Nanobody mutations against a DUF1508 domain-containing protein

Target, a DUF1508 domain-containing protein from Cupriavidus (possibly one domain of it): MLNLNTRTLFESLMYKDRHLKFDVVERTYGDWCWTYTIDGRTTFSSHGNSYPTRELAAIDAMDEALLRIDKNPV

Starting nanobody: EVQLVESGGRLVRTGGSLRLSCAASGFTSGIRVYGWFRQAPGKEREVVAAISAKGGATWHADSVKGRFTISRDNAKNTVYLQMNSLKPEDTAVYYCAATAIDRDTGRMKTYWGQGTQVTVSS

Predicted complex (target, then binder):
């Protein structure tokens, strides 16, 4: 179980030899969305989903990214 | 019918501990993220902790890190906030939130509980 701080949620990290970079953006007040990029090559997004805070968006992005890497290990 | 019910808020002394619970019911799709928020008098509501429902990744605000711990029990659809080393500054109404797909619209929506009062005295 991962315990993230605010800086980790908005910076890059290495997970099972894959590089992750997260970007969390407020489109309008109280409407947050995310993207993440694996190995500087493939980018995924929240696809129009909306989160009420930066932190909830970041946690969901992290969960999806780690799950995706776990299904498709190096 | 979607419902989040907080419990456990009460009056405690500085340095005390308290555990909040939030029971989720009526969700037809899986919950994605739980959050604990708080709102002190005259202040905006702020997030203090969040946890992903599947992977269990957690985040805590700097003001509570090392003192508060979010956790969840997916079998019971329940999220918890263990609050240790309480300070008067922690006095607030605490709200549970969950994000999940609203089956009527197919869109992600955030659901809120009614709140539970935590008061920390000197």
């Amino acid at each position: 179980m991962l315990n993230l701080n605010t800086r980790t949620l908005f910076e890059s990290l290495m997970y099972k030899d894959r590089h992750l970079k997260f970007d969390v953006v407020e489109r309008t007040y109280g409407d947050w969305c995310w993207t993440y990029t694996i190995d500087g090559r493939t980018t995924f997004s929240s696809h129009g989903n909306s989160y009420p805070t930066r932190e909830l968006a970041a946690i969901d992005a992290m969960d999806e990214a780690l799950l995706r890497i776990d299904k498709n290990p190096v | 019918e979607v419902q989040l019910v907080e419990s456990g808020g009460r009056l405690v002394r500085t340095g005390g501990s308290l555990r909040l619970s939030c029971a989720a019911s009526g969700f037809t799709s899986g919950i994605r993220v739980y959050g604990w928020f708080r709102q002190a008098p005259g202040k905006e509501r702020e997030v203090v902790a969040a946890i992903s429902a599947k992977g269990g990744a957690t985040w805590h605000a700097d003001s509570v890190k090392g003192r508060f711990t979010i956790s969840r029990d997916n079998a019971k659809n329940t999220v918890y906030l263990q609050m240790n080393s309480l300070k008067p500054e922690d006095t607030a109404v605490y709200y549970c939130a969950a994000t999940a797909i609203d089956r009527d619209t197919g869109r992600m929506k955030t659901y809120w509980g009614q709140g539970t009062q935590v008061t920390v005295s000197s």

The site centres on a helical stretch of the target, where hydrophobic L56, I59, M62, L66 and L67 lie among acidic E55, D60, D63 and D70. The target's N-terminal segment and its loop from H47 to T53 also contribute. Numbering is sequential along each chain and follows no antibody scheme. All structures and outcomes here are computed predictions, not measurements.

1. Q: Binder S52, in CDR2, rests against target D63 and hydrogen-bonds to it. What does S52D do?
A: Predicted binding is far weaker, with no reliable placement of the nanobody. Aspartate probably replaces a hydrogen bond with repulsion between two acids. Serine stays.

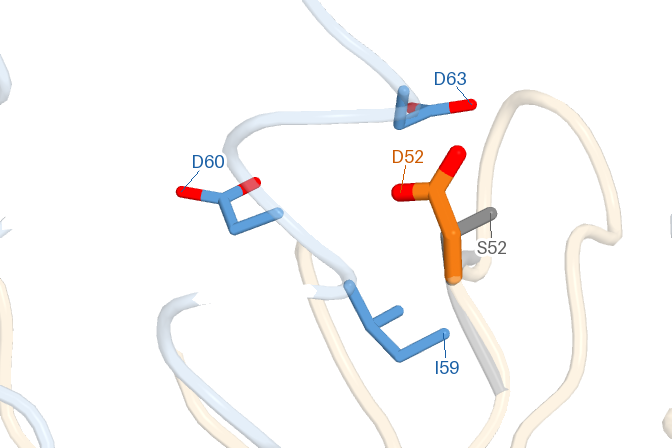
S52D laid onto the earlier design's pose, with the old side chain gray, the new one orange, and target I59, D60 and D63 blue. Each close-up shows one of several predicted models, with close polar atoms joined by dashes; the text counts only contacts that most of the models share.

2. Q: In CDR3, binder T110 lies against target P52. How does T110D fare?
A: It ranks lower and is dropped. Its pose is uncertain, but a charged carboxylate is plausibly a poorer neighbour for the proline ring than threonine with its methyl group.

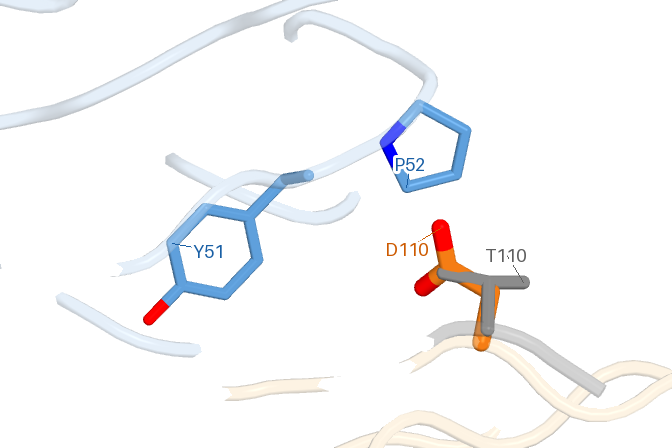
T110D beside target Y51 and P52.

3. Q: Binder S52 hydrogen-bonds to target D63, while binder T58, also in CDR2, pairs its backbone with target L2 and L4 and hydrogen-bonds to N3. What follows from S52K with T58Q?
A: Computed binding goes down sharply, leaving no trustworthy pose, and neither mutation is kept. Lysine may be too long despite its complementary charge, although its effect cannot be separated from that of T58Q.

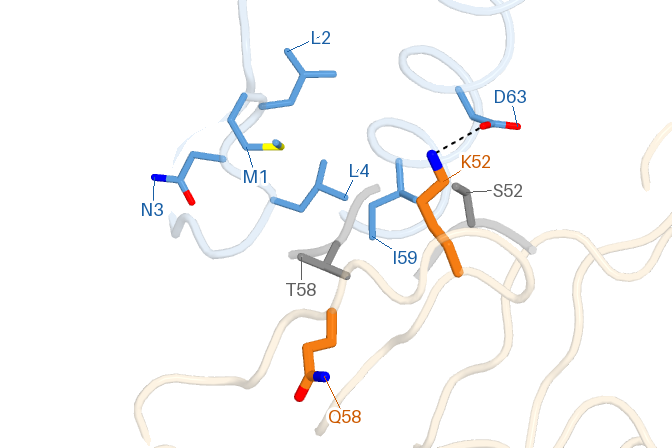
S52K and T58Q with target M1 to L4, I59 and D63.

4. Q: Binder V33, in CDR1, touches target L56, I59 and D60. Is V33F expected to help or hurt?
A: It is expected to hurt, so valine remains. The new contacts are unclear, but an aromatic ring likely needs more room than the helix leaves.

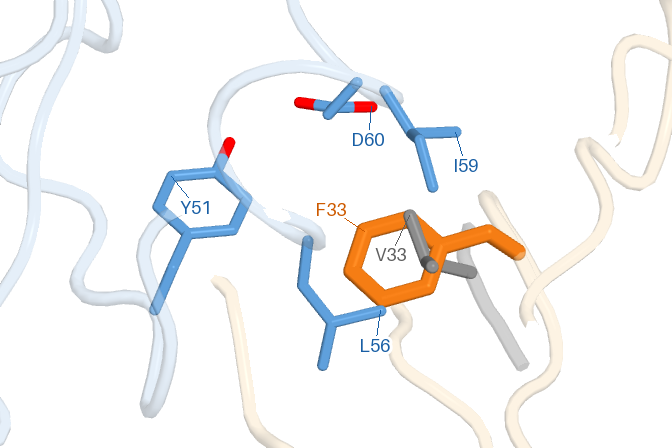
V33F near target Y51, L56, I59 and D60.

5. Q: Binder G55, in CDR2, makes a backbone hydrogen bond to target D63. Where does G55Q rank?
A: About level, so glycine stays. Glutamine keeps that bond, touches target D63 and L67 and hydrogen-bonds to D70, while binder R32 gains a salt bridge to target E64. These added contacts do not explain the unchanged rank.

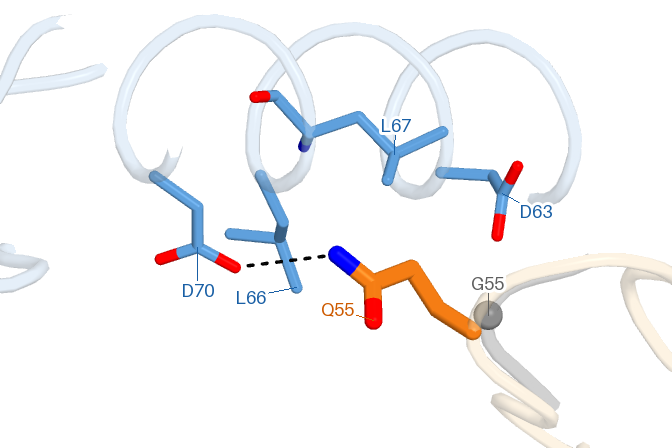
G55Q with target D63, L66, L67 and D70.

6. Q: Binder A50, in CDR2, only grazes target L56 and I59. What happens with A50W?
A: The variant ranks far lower, lacks a dependable pose and is set aside. Light contact need not mean spare room, and tryptophan probably pushes the two surfaces apart.

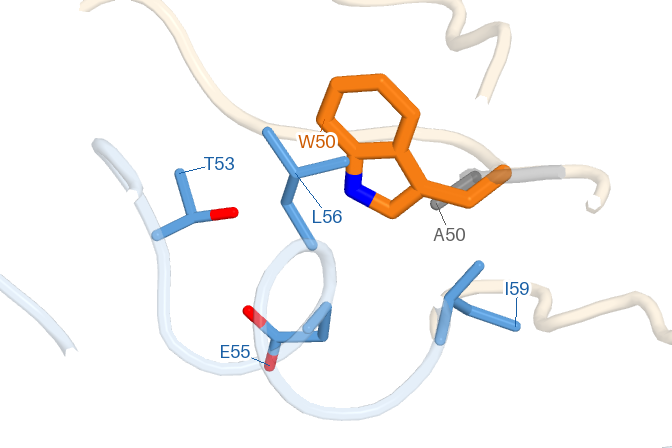
A50W facing target T53, E55, L56 and I59.

7. Q: Binder A57, in CDR2, makes faint contact with target M1, L2, L4 and I59. What happens with A57L?
A: Predicted binding is stronger, making this the best design so far. Leucine nestles among target L2, L4, I59, M62, D63 and L66, apparently filling a largely hydrophobic hollow between the N-terminal segment and the helix.

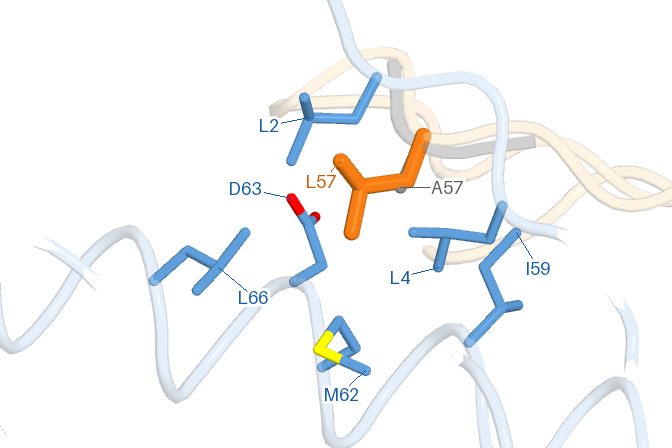
A57L among target L2, L4, I59, M62, D63 and L66.

8. Q: Binder V33 still meets target L56, I59 and D60. How does V33R compare with the best design so far?
A: It ranks far lower, with no clear binding mode, and is discarded. Arginine could in principle pair with target D60, but its bulk and charge probably fit badly against L56 and I59. As in step 4, compact valine is favored.

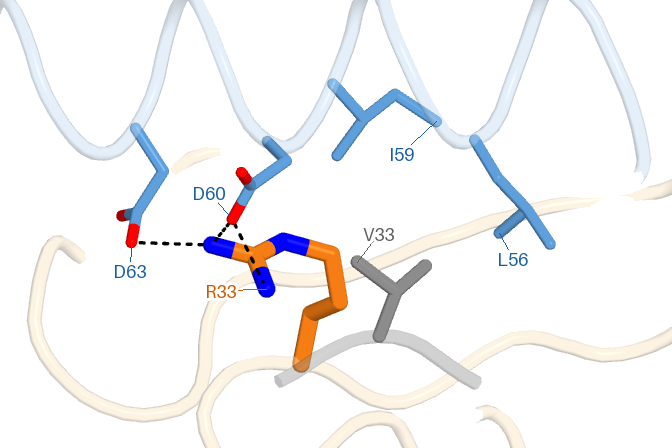
V33R near target L56, I59, D60 and D63.

9. Q: In CDR2, binder G56 skims target M1 and L2, and binder W59 lies against target L9 and E55. What do G56W and W59K do together?
A: Predicted binding is much weaker, the pose is unresolved, and both are dropped. Losing the broad ring at binder position 59, crowding position 56, or both could be responsible.

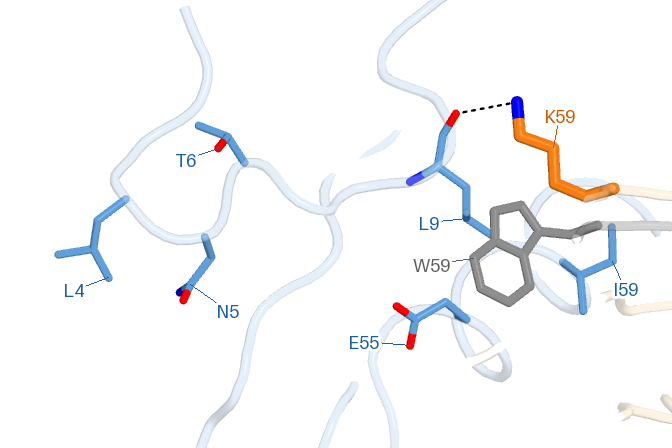
W59K with target L4, N5, T6, L9, E55 and I59.

10. Q: Binder T99, in CDR3, only brushes target P52 and L56. What is the effect of T99V?
A: Computed binding goes up, and the mutation is carried forward. Valine contacts target Y51, and binder A50 settles against target L56. Exchanging a hydroxyl for a methyl likely suits this nonpolar patch while adding little bulk.

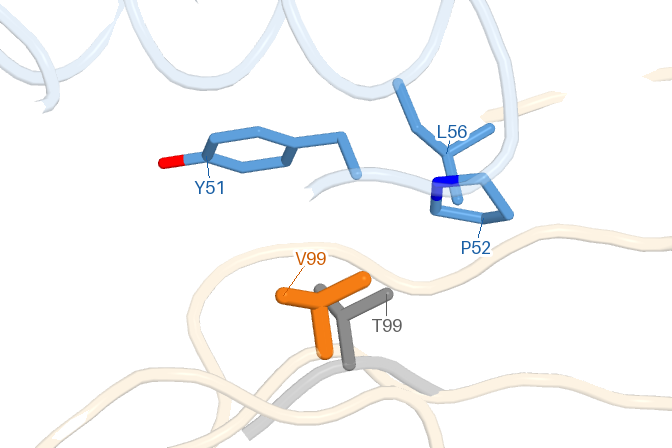
T99V beside target Y51, P52 and L56.

11. Q: Binder G55 still offers just its backbone hydrogen bond to target D63. How does G55L fare?
A: It ranks higher and becomes the best design so far. Leucine retains the bond and lies along target D63, L66 and L67. Since polar glutamine makes no difference in step 5, nonpolar cover for the two target leucines is the likely benefit.

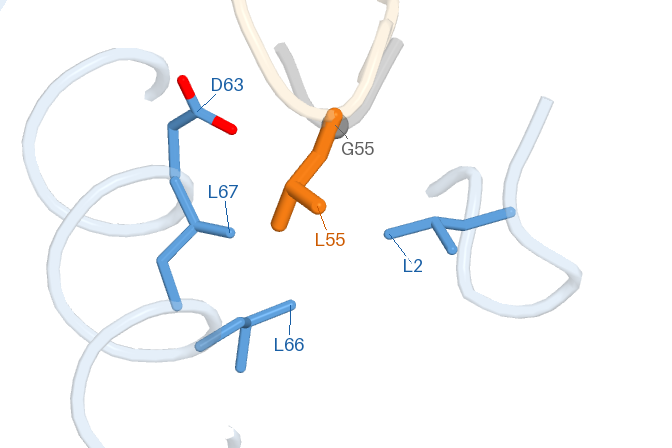
G55L with target L2, D63, L66 and L67.

12. Q: Binder L55 touches target D63, L66 and L67, while binder M108, in CDR3, touches target N49 and Y51. Their backbones hydrogen-bond to D63 and N49, respectively. What comes of L55Y with M108L?
A: The pair is expected to help, and both are kept. Both residues preserve those contacts, and tyrosine adds hydrogen bonds to target D70 and the L66 backbone. Binder R107 gains a hydrogen bond to the target G48 backbone, while binder A50 and L57 lose their packing against target L56 and D63, respectively. Tyrosine's ring and hydroxyl may suit this mixed surface, but neither mutation can be credited alone.

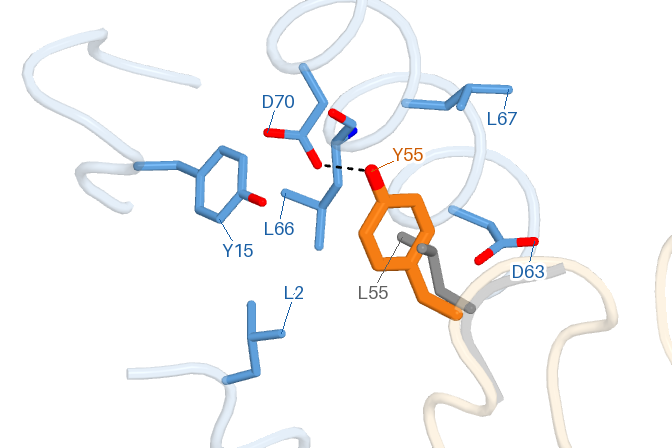
L55Y near target L2, Y15, D63, L66, L67 and D70.

13. Q: Binder Y55 covers target D63, L66 and L67, with hydrogen bonds to D63, D70 and the L66 backbone. What does Y55M do?
A: Computed binding holds about steady, and tyrosine stays. Methionine keeps the packing and the backbone bond to target D63 but loses the other hydrogen bonds, which therefore seem dispensable. Nearby, binder L57 regains packing against target D63 as binder K54 loses it.

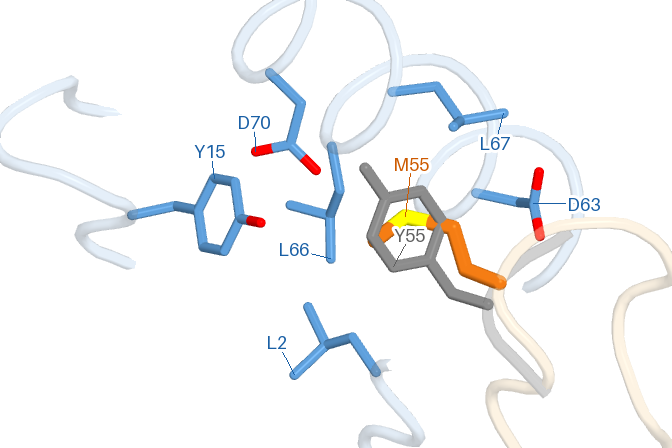
Y55M near target L2, Y15, D63, L66, L67 and D70.

14. Q: Binder R107, in CDR3, hydrogen-bonds to the backbone of target G48. Where does R107Y rank?
A: Roughly the same, so arginine remains. Tyrosine leans on target G48 instead, perhaps trading one modest interaction for another.

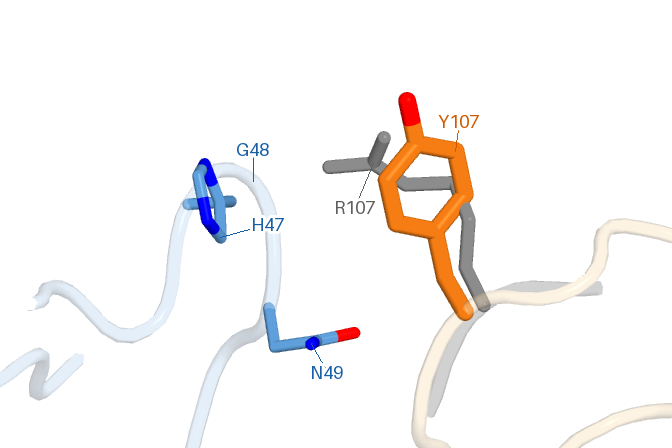
R107Y beside target H47, G48 and N49.

15. Q: Binder S52 now sits against target I59 and D63, still hydrogen-bonding to the latter. Is S52M expected to help or hurt?
A: It is expected to hurt badly, gives no credible pose and is not kept. Methionine is uncharged, so charge alone cannot explain the losses at this position. Together with steps 1 and 3, this suggests a need for a small hydrogen-bond donor.

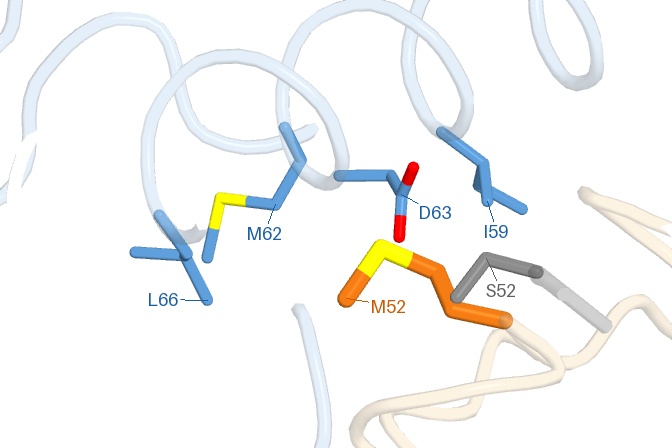
S52M with target I59, M62, D63 and L66.

16. Q: Binder L108 contacts target N49 and Y51, with a backbone hydrogen bond to N49. What follows from L108T?
A: Predicted binding is essentially unchanged, and leucine stays. Threonine keeps both interactions with target N49, loses Y51 and hydrogen-bonds to the S50 backbone. Binder V99 gains contact with target P52, and binder R107 swaps its bond to target G48 for packing. These exchanges may cancel out.

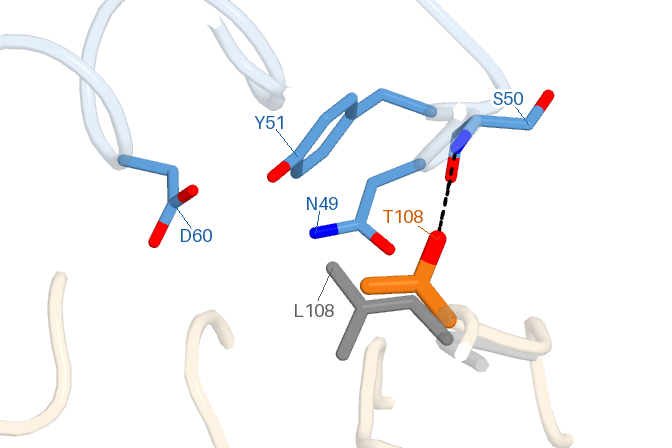
L108T near target N49, S50, Y51 and D60.

17. Q: Binder A53, in CDR2, scarcely reaches target D63. How does A53S compare?
A: It ranks about equal and is not carried forward. Serine makes a backbone hydrogen bond to target D63, and binder T58 pairs its backbone with target L4. Neither bond uses the new hydroxyl, which may be why it adds so little.

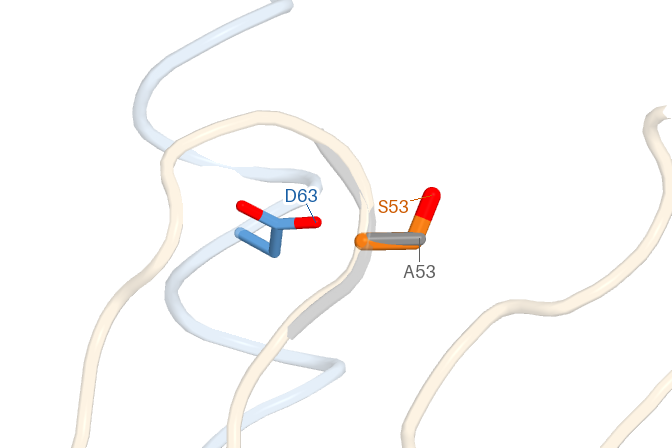
A53S beside target D63.

The overall best design comes from step 12. It carries G55Y, A57L, T99V and M108L, ranks far higher than the start, and has a confidently predicted interface.

Final nanobody: EVQLVESGGRLVRTGGSLRLSCAASGFTSGIRVYGWFRQAPGKEREVVAAISAKYGLTWHADSVKGRFTISRDNAKNTVYLQMNSLKPEDTAVYYCAAVAIDRDTGRLKTYWGQGTQVTVSS

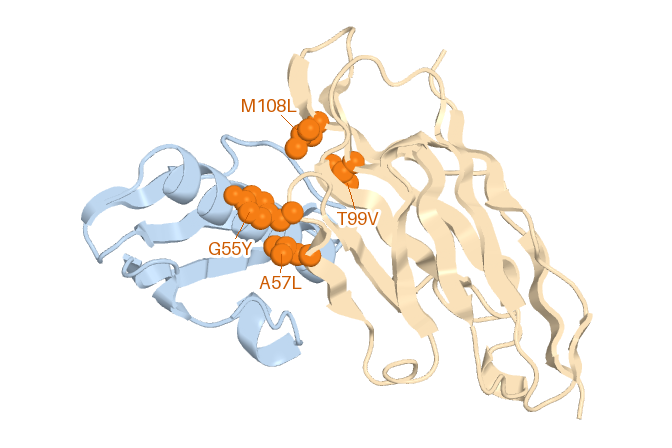
The whole final complex, with the target pale blue, the binder pale orange and side chains that differ from the start as orange spheres.

The predictions favor a binder that covers the target's hydrophobic patches while pairing with its acids. That means leucine at binder position 57, between the helix and the N-terminal segment, and valine at 99, against target Y51. Position 55 suits a sizeable hydrophobic side chain over target L66 and L67, with tyrosine and methionine about equal. Binder S52 hydrogen-bonds to target D63, compact V33 fits against the helix, and T110 meets target P52. Binder R32 (salt-bridged to target D60), W59, and framework F37 and V47 also form part of the interface, though none is varied alone.

Binder positions 53, 107 and 108 tolerate the alternatives tried, and extra hydrogen bonds do not by themselves strengthen predicted binding. The predictions disfavor bulky side chains at binder positions 33 and 50, larger or charged ones at 52, aspartate at 110, and the combination of G56W with W59K.